A tyrosine on a surface loop sits at the center of this site on the ricin B-type lectin domain of pierisin, from Pieris brassicae. Hydrophobic strand residues lie beside it, with acidic side chains and a pair of loop glycines around the edges.

Target sequence: GEFMIESIKDKNSFLDLSKNVNGGIIHSNVYSGGDNQIWVFSYDDNKKAYKIKSYQNSSLYLSWDSNASSKEIILRGYTNSGSNNQYWQIEQTGKNYRLRNLLNLNMIITAQDKSSAFGGKEVIVNTEISNSNTKSSQEWNII

Starting minibinder, 64 residues: MTEKQFRRLERLIRLFRRYARRAAGNPGEREAAYAAMRQFIGVFRKRDPELYEEHKEGLERLLR

Backbone model:
């Protein structure tokens, strides 16, 4: 189905495809009403995980940009490669969710305070945060 | 009115109701929730002005 992905850390902050191009950075931004803040979830029974594509551009999938090393932390919209970096396990945490990357399940979509180059805030993959004061940066409402 | 306009309105209404429930259930978050709801309405008005006029009274009731 079609959903927006809202940060629990920051009110009025939604996963957002910053540019409608292959490799466009994924960041978070205030509600715009744009199709670039809407995501289409498709479950893959073999992978036991979801592919999550942009409603704005159905060829672009939410992807961990792991092309250089396991230390790369950026999220981008990439065309379909079939690789595990484009698959996400959705883990329920109370009434909210965490999105774990199938390439490395310790890597979770994480909201940051730092401004993005595109007027929003940076969103990265990071290891699990257990601190009760900051764990909300890894929690998302899917609406 | 197109199917895409209807879906955009449906998502907006769900988002609006979520924030209204936050405001009602969490007095300390009331101002932040209403600020977000006003921004949602402003964006909707800009993108779909005729549809906004049709539905504005219902949305504005939730702000009161």
């Amino acid at each position: 189905g079609e959903f927006m992905i809202e940060s629990i850390k920051d009110k009025n902050s939604f996963l957002d495809l910053s540019k409608n191009v292959n490799g466009g950075i994924i960041h978070s931004n205030v509600y715009s009403g744009g199709d670039n803040q809407i995501w289409v979830f498709s479950y893959d029974d073999n992978k036991k995980a979801y592919k999550i594509k942009s409603y704005q551009n159905s060829s672009l999938y939410l992807s961990w940009d792991s092309n250089a090393s396991s230390k790369e932390i950026i999220l981008r919209g990439y065309t379909n490669s079939g690789s595990n970096n484009q698959y996400w396990q959705i883990e329920q945490t109370g009434k909210n969710y965490r999105l774990r990357n199938l390439l490395n399940l310790n890597m979770i979509i994480t909201a940051q305070d730092k401004s993005s180059a595109f007027g929003g805030k940076e969103v990265i993959v990071n290891t699990e945060i257990s601190n009760s004061n900051t764990k909300s940066s890894q929690e998302w409402n899917i609406i | 009115m197109t199917e895409k306009q209807f879906r955009r309105l449906e998502r907006l209404i769900r988002l609006f109701r979520r924030y209204a429930r936050r405001a009602a259930g969490n007095p300390g978050e009331r101002e932040a929730a209403y600020a977000a709801m006003r921004q949602f309405i402003g964006v909707f008005r800009k993108r779909d002005p005729e549809l906004y006029e049709e539905h504005k009274e219902g949305l504005e009731r939730l702000l009161r």

The binder's first two helices meet target Y31 through L15, F40 and V43, while binder lysine and arginine side chains pair with target E2, E6 and D35. All structures and binding outcomes here are computed, not measured.

## Trial 1: R11H and R47F

Against the running best, R11H with R47F is predicted to leave a far poorer binder. Originally, R11 in helix 1 pairs with target E2 and rests against I38, while R47 in helix 2 hydrogen-bonds to the backbone of target G33. The variant cannot be placed reliably, and neither mutation can be blamed alone.

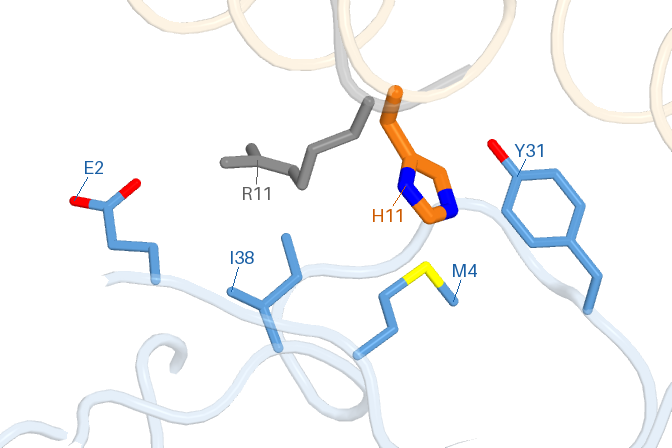
R11H laid onto the earlier pose, with the old side chain gray, the new one orange and target E2, M4, Y31 and I38 blue. Only one of the repeated predictions is pictured each time, with dashes for its possible hydrogen bonds; only those that persist from model to model count as bonds in the text.

## Trial 2: R11F and R47H

Versus the running best, R11F with R47H is predicted to bind about equally well. F11 trades the salt bridge for packing against target E2, M4 and I38, while H47 only grazes target S32. The pose shifts, and binder R14 pairs with E2, though salt bridges from binder K4 and R18 disappear. Gains may offset losses; the starting design stays.

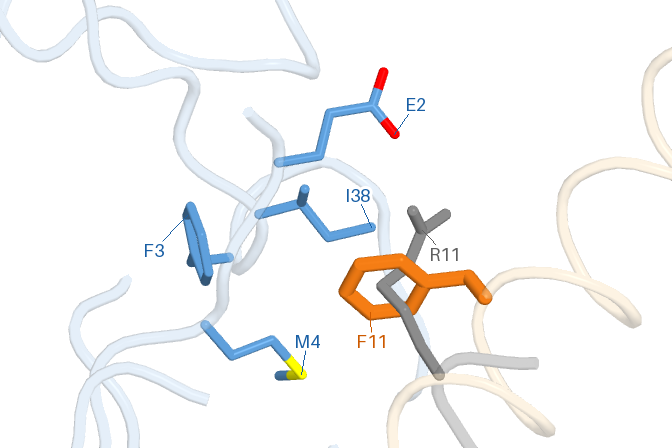
R11F with target E2, F3, M4 and I38.

## Trial 3: V43I and R47D

V43I with R47D produces much weaker predicted binding. Binder V43 sits against target Y31 and S32, and R47 against G33. No dependable pose emerges. Isoleucine may crowd the loop, or aspartate may fail to replace arginine's backbone hydrogen bond.

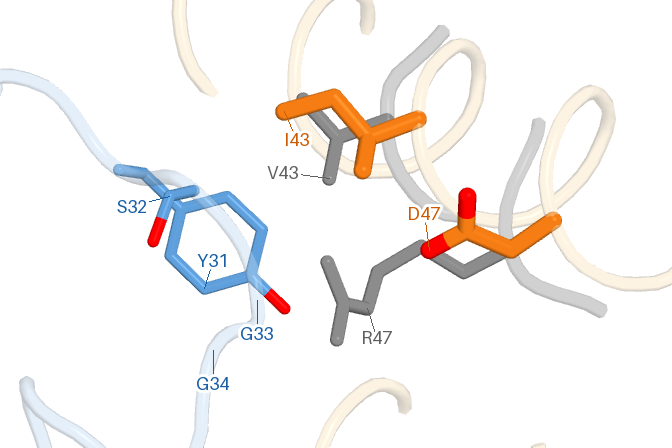
V43I and R47D laid onto the earlier pose, with target Y31, S32, G33 and G34.

## Trial 4: K4E and A32K

The computed effect of K4E with A32K is unfavorable for binding. In helix 1, K4's salt bridge to target D35 becomes a meeting of like charges, a plausible cost. In helix 2, A32 brushes target K11, whereas K32 finds no lasting partner. Binder R18 also loses target E6 and N141.

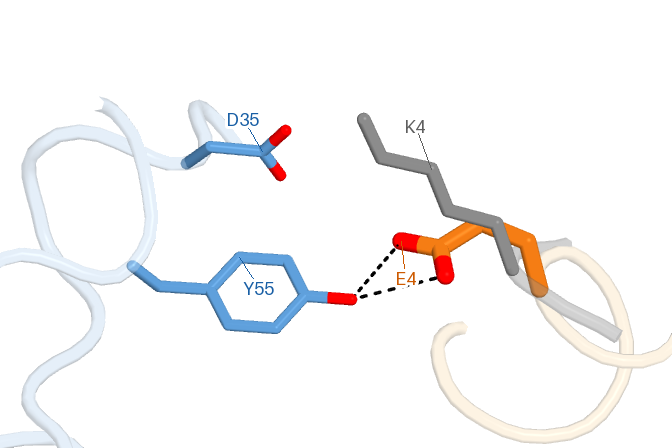
K4E with target D35 and Y55.

## Trial 5: R11E and L12H

Once R11E and L12H are made, the modelled interaction is severely undermined. Binder R11 pairs with target E2, and L12 lightly touches target Y31. The variant's placement is uncertain, but glutamate could repel E2, and histidine adds polarity near the hydrophobic center.

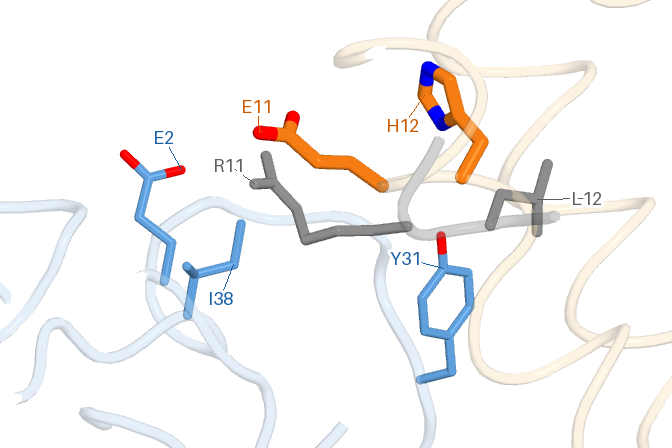
R11E and L12H laid onto the earlier pose, with target E2, Y31 and I38.

## Trial 6: L15I

Given L15I, the variant is expected to fall short of the running best. L15, in helix 1, nestles among target F14, Y31 and I143; with isoleucine, the pose is unresolved. Both are hydrophobic and equal in size, so branching next to the backbone probably suits the patch or the helix less well.

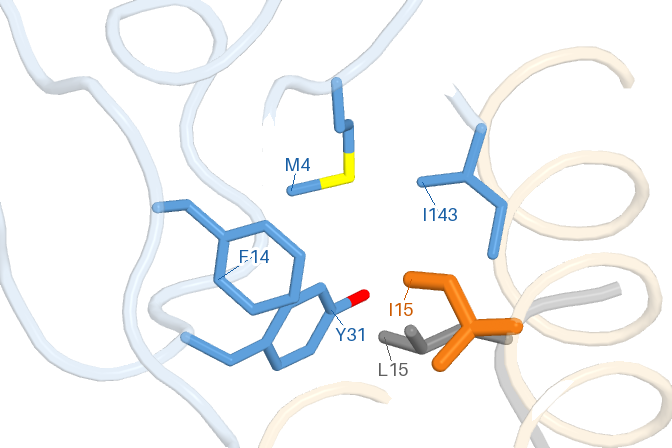
L15I with target M4, F14, Y31 and I143.

## Trial 7: R11Q and E29F

R11Q with E29F is predicted to make a far poorer binder. Both remove charges used in salt bridges: R11 to target E2, and E29 in helix 2 to target K11. No trustworthy pose results, and their shares of the loss are unknown.

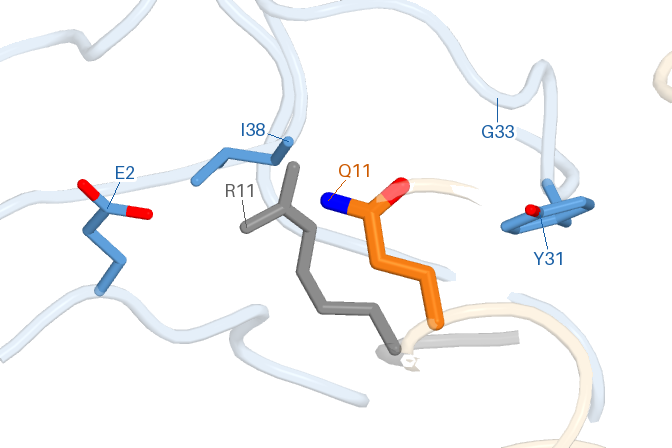
R11Q laid onto the earlier pose, with target E2, Y31, G33 and I38.

## Trial 8: L15E and E29D

Versus the running best, L15E with E29D binds worse in the prediction. The new contacts are unresolved. Glutamate would put a charge where leucine meets target F14, Y31 and I143, and the shorter aspartate may reach target K11 less easily.

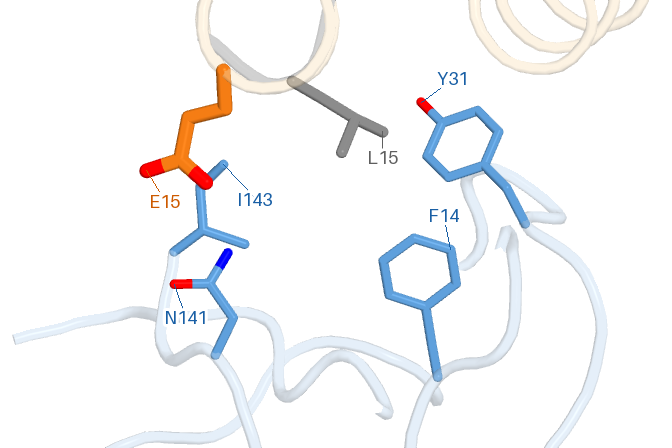
L15E laid onto the earlier pose, with target F14, Y31, N141 and I143.

## Trial 9: A32S

A32S produces much weaker predicted binding. Binder A32 only skims target K11, yet the variant has no reliable pose. The contacts do not explain this; serine's lower preference for helices may contribute.

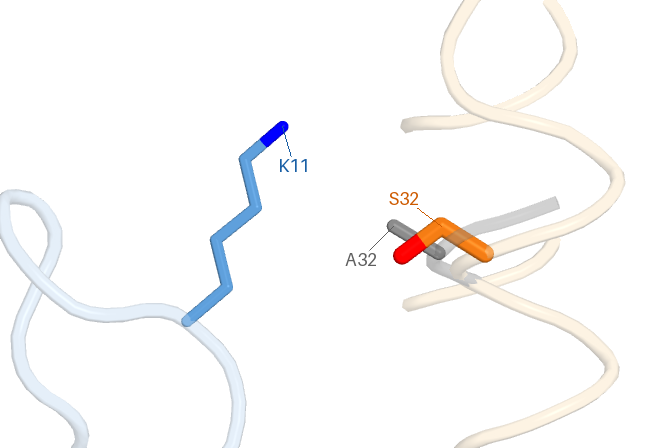
A32S with target K11.

## Trial 10: K4L and E29W

The predicted effect of K4L with E29W is strongly unfavorable. Hydrophobic side chains replace the binder's salt-bridge partners for target D35 and K11. Losing those pairings may be why the model cannot settle on a pose.

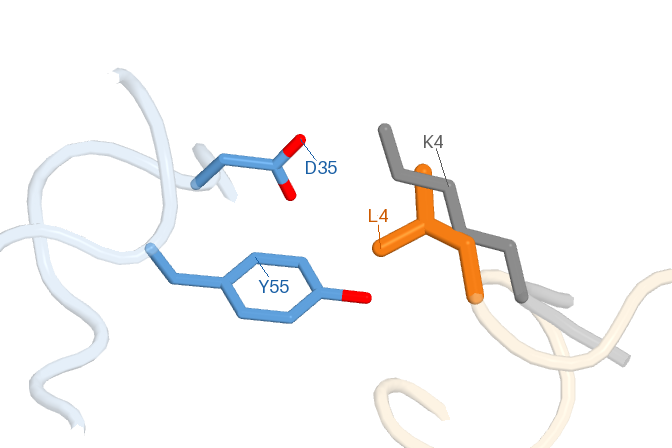
K4L with target D35 and Y55.

## Trial 11: R14I

Once R14I is made, the predicted interaction is undermined. R14, in helix 1, makes only glancing contact with target E2 and I143, and the variant's position is uncertain. Longer-range attraction to E2 may matter. The starting design remains the running best.

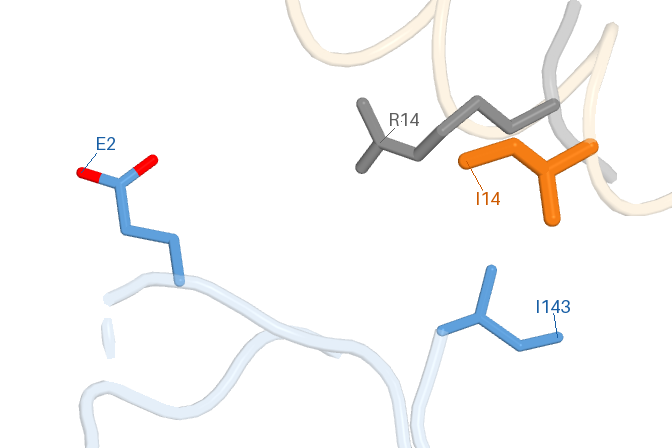
R14I with target E2 and I143.

## Trial 12: R7D and D48Y

Given R7D and D48Y, the variant is expected to surpass the running best. In a binder loop, D48 has no steady partner, but Y48 hydrogen-bonds to the backbone of target G33. In helix 1, R7 grazes target E2, and D7 puts a like charge there. Binder R8 gains a salt bridge to target D35. Tyrosine looks the likelier benefit, though it is not tested alone. Both mutations are carried forward.

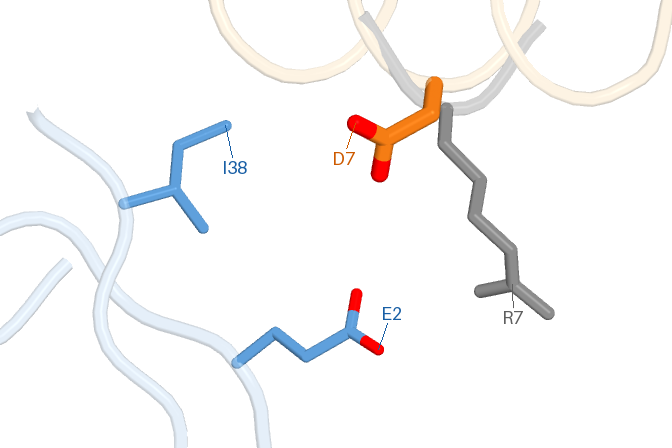
R7D with target E2 and I38.

## Trial 13: Y19N and F44V

Against the new running best, Y19N with F44V is predicted to leave a poorer binder. Y19, in helix 1, lies against target E6 and hydrogen-bonds to it and to the N12 backbone. N19 bonds to both residues but loses the E6 packing, while V44 in helix 2 gives up a faint contact with target Y31. The pose shifts, perhaps because smaller side chains support it less well.

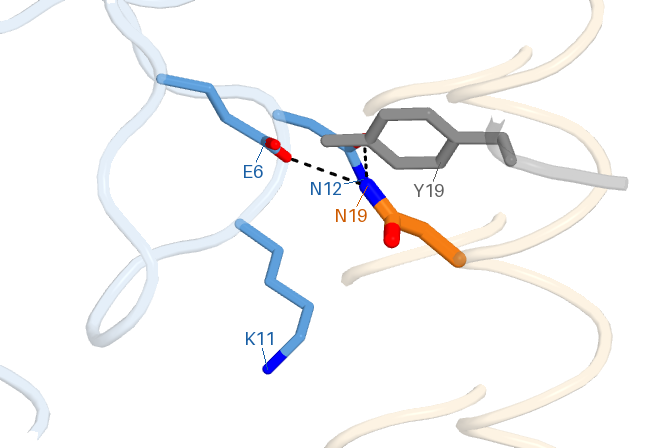
Y19N with target E6, K11 and N12.

## Trial 14: R47Q and Y48L

R47Q with Y48L is modelled to bind worse than the running best. Here binder R47 bonds to the backbone of target S32 and lies along G33 and G34; Q47 engages only G33. L48 lacks tyrosine's hydroxyl and loses its G33 bond. Reduced coverage of this target loop probably contributes.

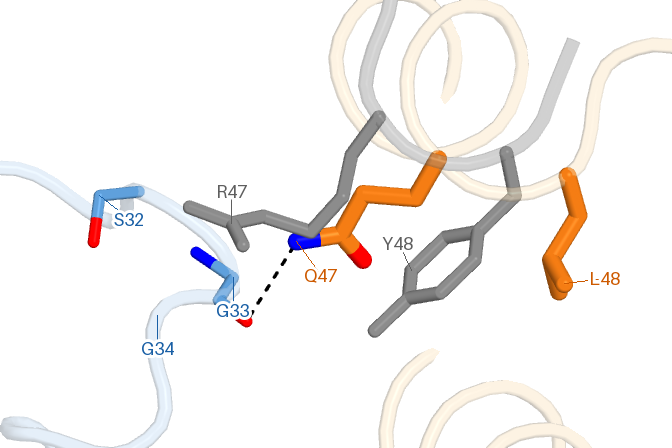
R47Q and Y48L, with the old binder laid onto the new pose, beside target S32, G33 and G34.

## Trial 15: L15F and V43L

L15F with V43L produces far weaker predicted binding. Both original binder residues touch target Y31, and both replacements are larger. Crowding is plausible, although there is no reliable pose to confirm it.

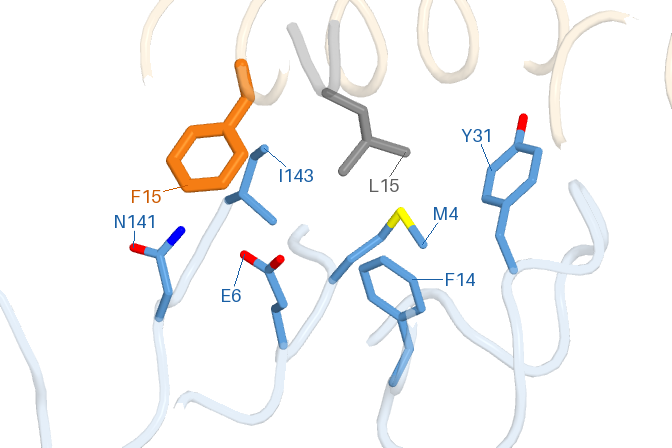
L15F laid onto the earlier pose, with target M4, E6, F14, Y31, N141 and I143.

## Trial 16: F40Y

The computed effect of F40Y is strongly unfavorable for binding. F40, in helix 2, fits against target N12, F14 and Y31, whereas the variant cannot be placed with confidence. Only a hydroxyl is added, suggesting that this spot lacks room or a hydrogen-bond partner for it.

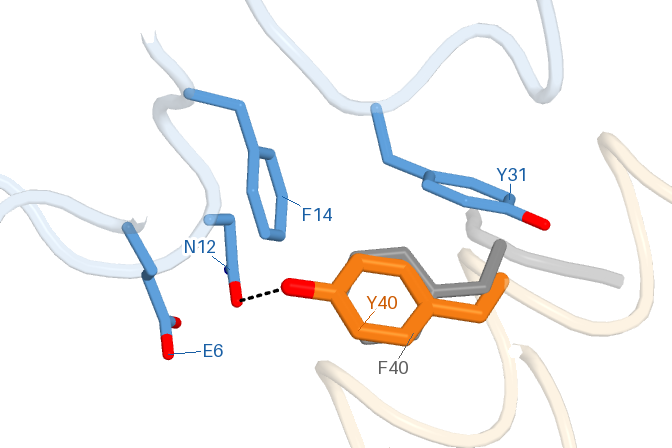
F40Y with target E6, N12, F14 and Y31.

## Trial 17: Q39N and Y48L

Once Q39N and Y48L are made, the modelled interaction is severely undermined. N39, in helix 2, keeps glutamine's hydrogen bond to target N12. L48 again loses the bond to target G33, and binder R47 leaves G34. This hints that Y48 matters, but the contacts do not explain why the drop exceeds that in trial 14.

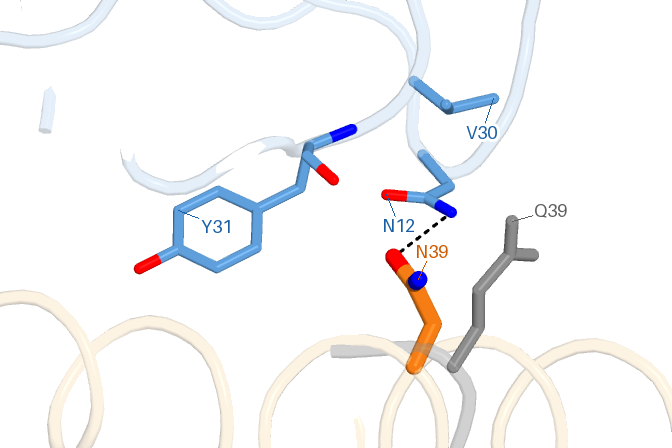
Q39N with target N12, V30 and Y31.

## Trial 18: R18V

Given R18V, the variant is expected to surpass the running best. By now R18, in helix 1, has no salt bridge to target E6 and simply leans on I143. Valine keeps that contact, and binder Q39 regains a bond to the target Y31 backbone, though some other contacts lapse. A compact hydrophobic side chain probably suits I143 better than a flexible, charged one. R18V is kept.

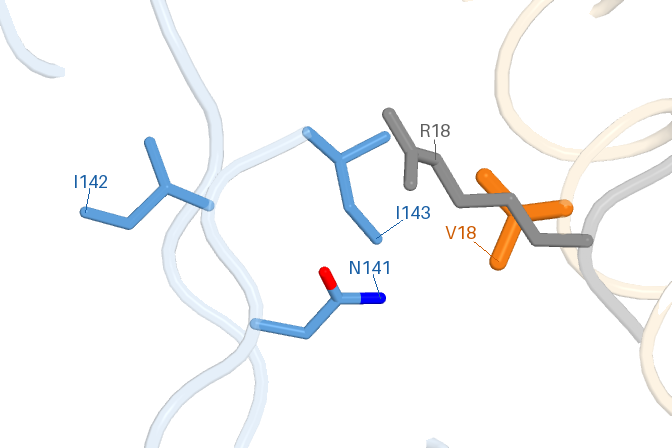
R18V with target N141, I142 and I143.

## Trial 19: D7K and G58A

Against the running best, D7K with G58A is predicted to give a better binder. K7 turns the like-charge encounter with target E2 into a salt bridge, although binder K4 loses its pairing with target D35. Position 58 has no steady target contact before or after, but alanine may stabilize helix 3. Either mutation could contribute, and both are kept.

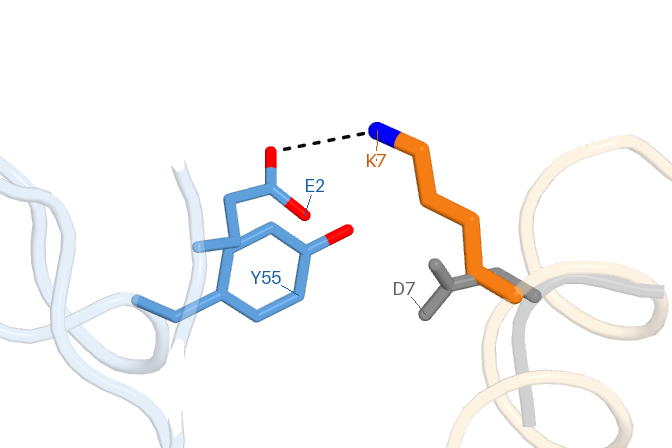
D7K with target E2 and Y55.

## The resulting design

The overall best carries R7K, R18V, D48Y and G58A relative to the start, and is predicted to bind far better, with a confidently modelled interface.

Final sequence: MTEKQFKRLERLIRLFRVYARRAAGNPGEREAAYAAMRQFIGVFRKRYPELYEEHKEALERLLR

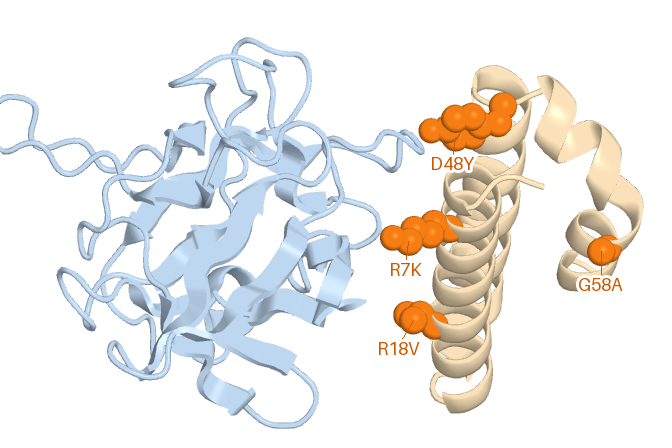
The final complex, with the target pale blue, the binder pale orange and side chains that differ from the start as orange spheres.

## What the target wants

The predictions favor a closely fitted hydrophobic center: binder L15, F40 and V43 around target Y31, with V18 against target I143. Around it, they favor positive binder residues facing the target's acids, with K7 and R11 at E2, R8 at D35 and R22 at E6. Hydrogen bonds complete the interface, from binder Y19 to target E6 and N12, Q39 to N12, and R47 and Y48 to the backbone of target S32 and G33.

They disfavor even modest changes such as L15I, F40Y and A32S, as well as isoleucine in place of R14. Paired mutations suggest, less firmly, avoiding extra bulk or charge at the center, an acid facing target D35, and the loss of either binder Y19 or Y48.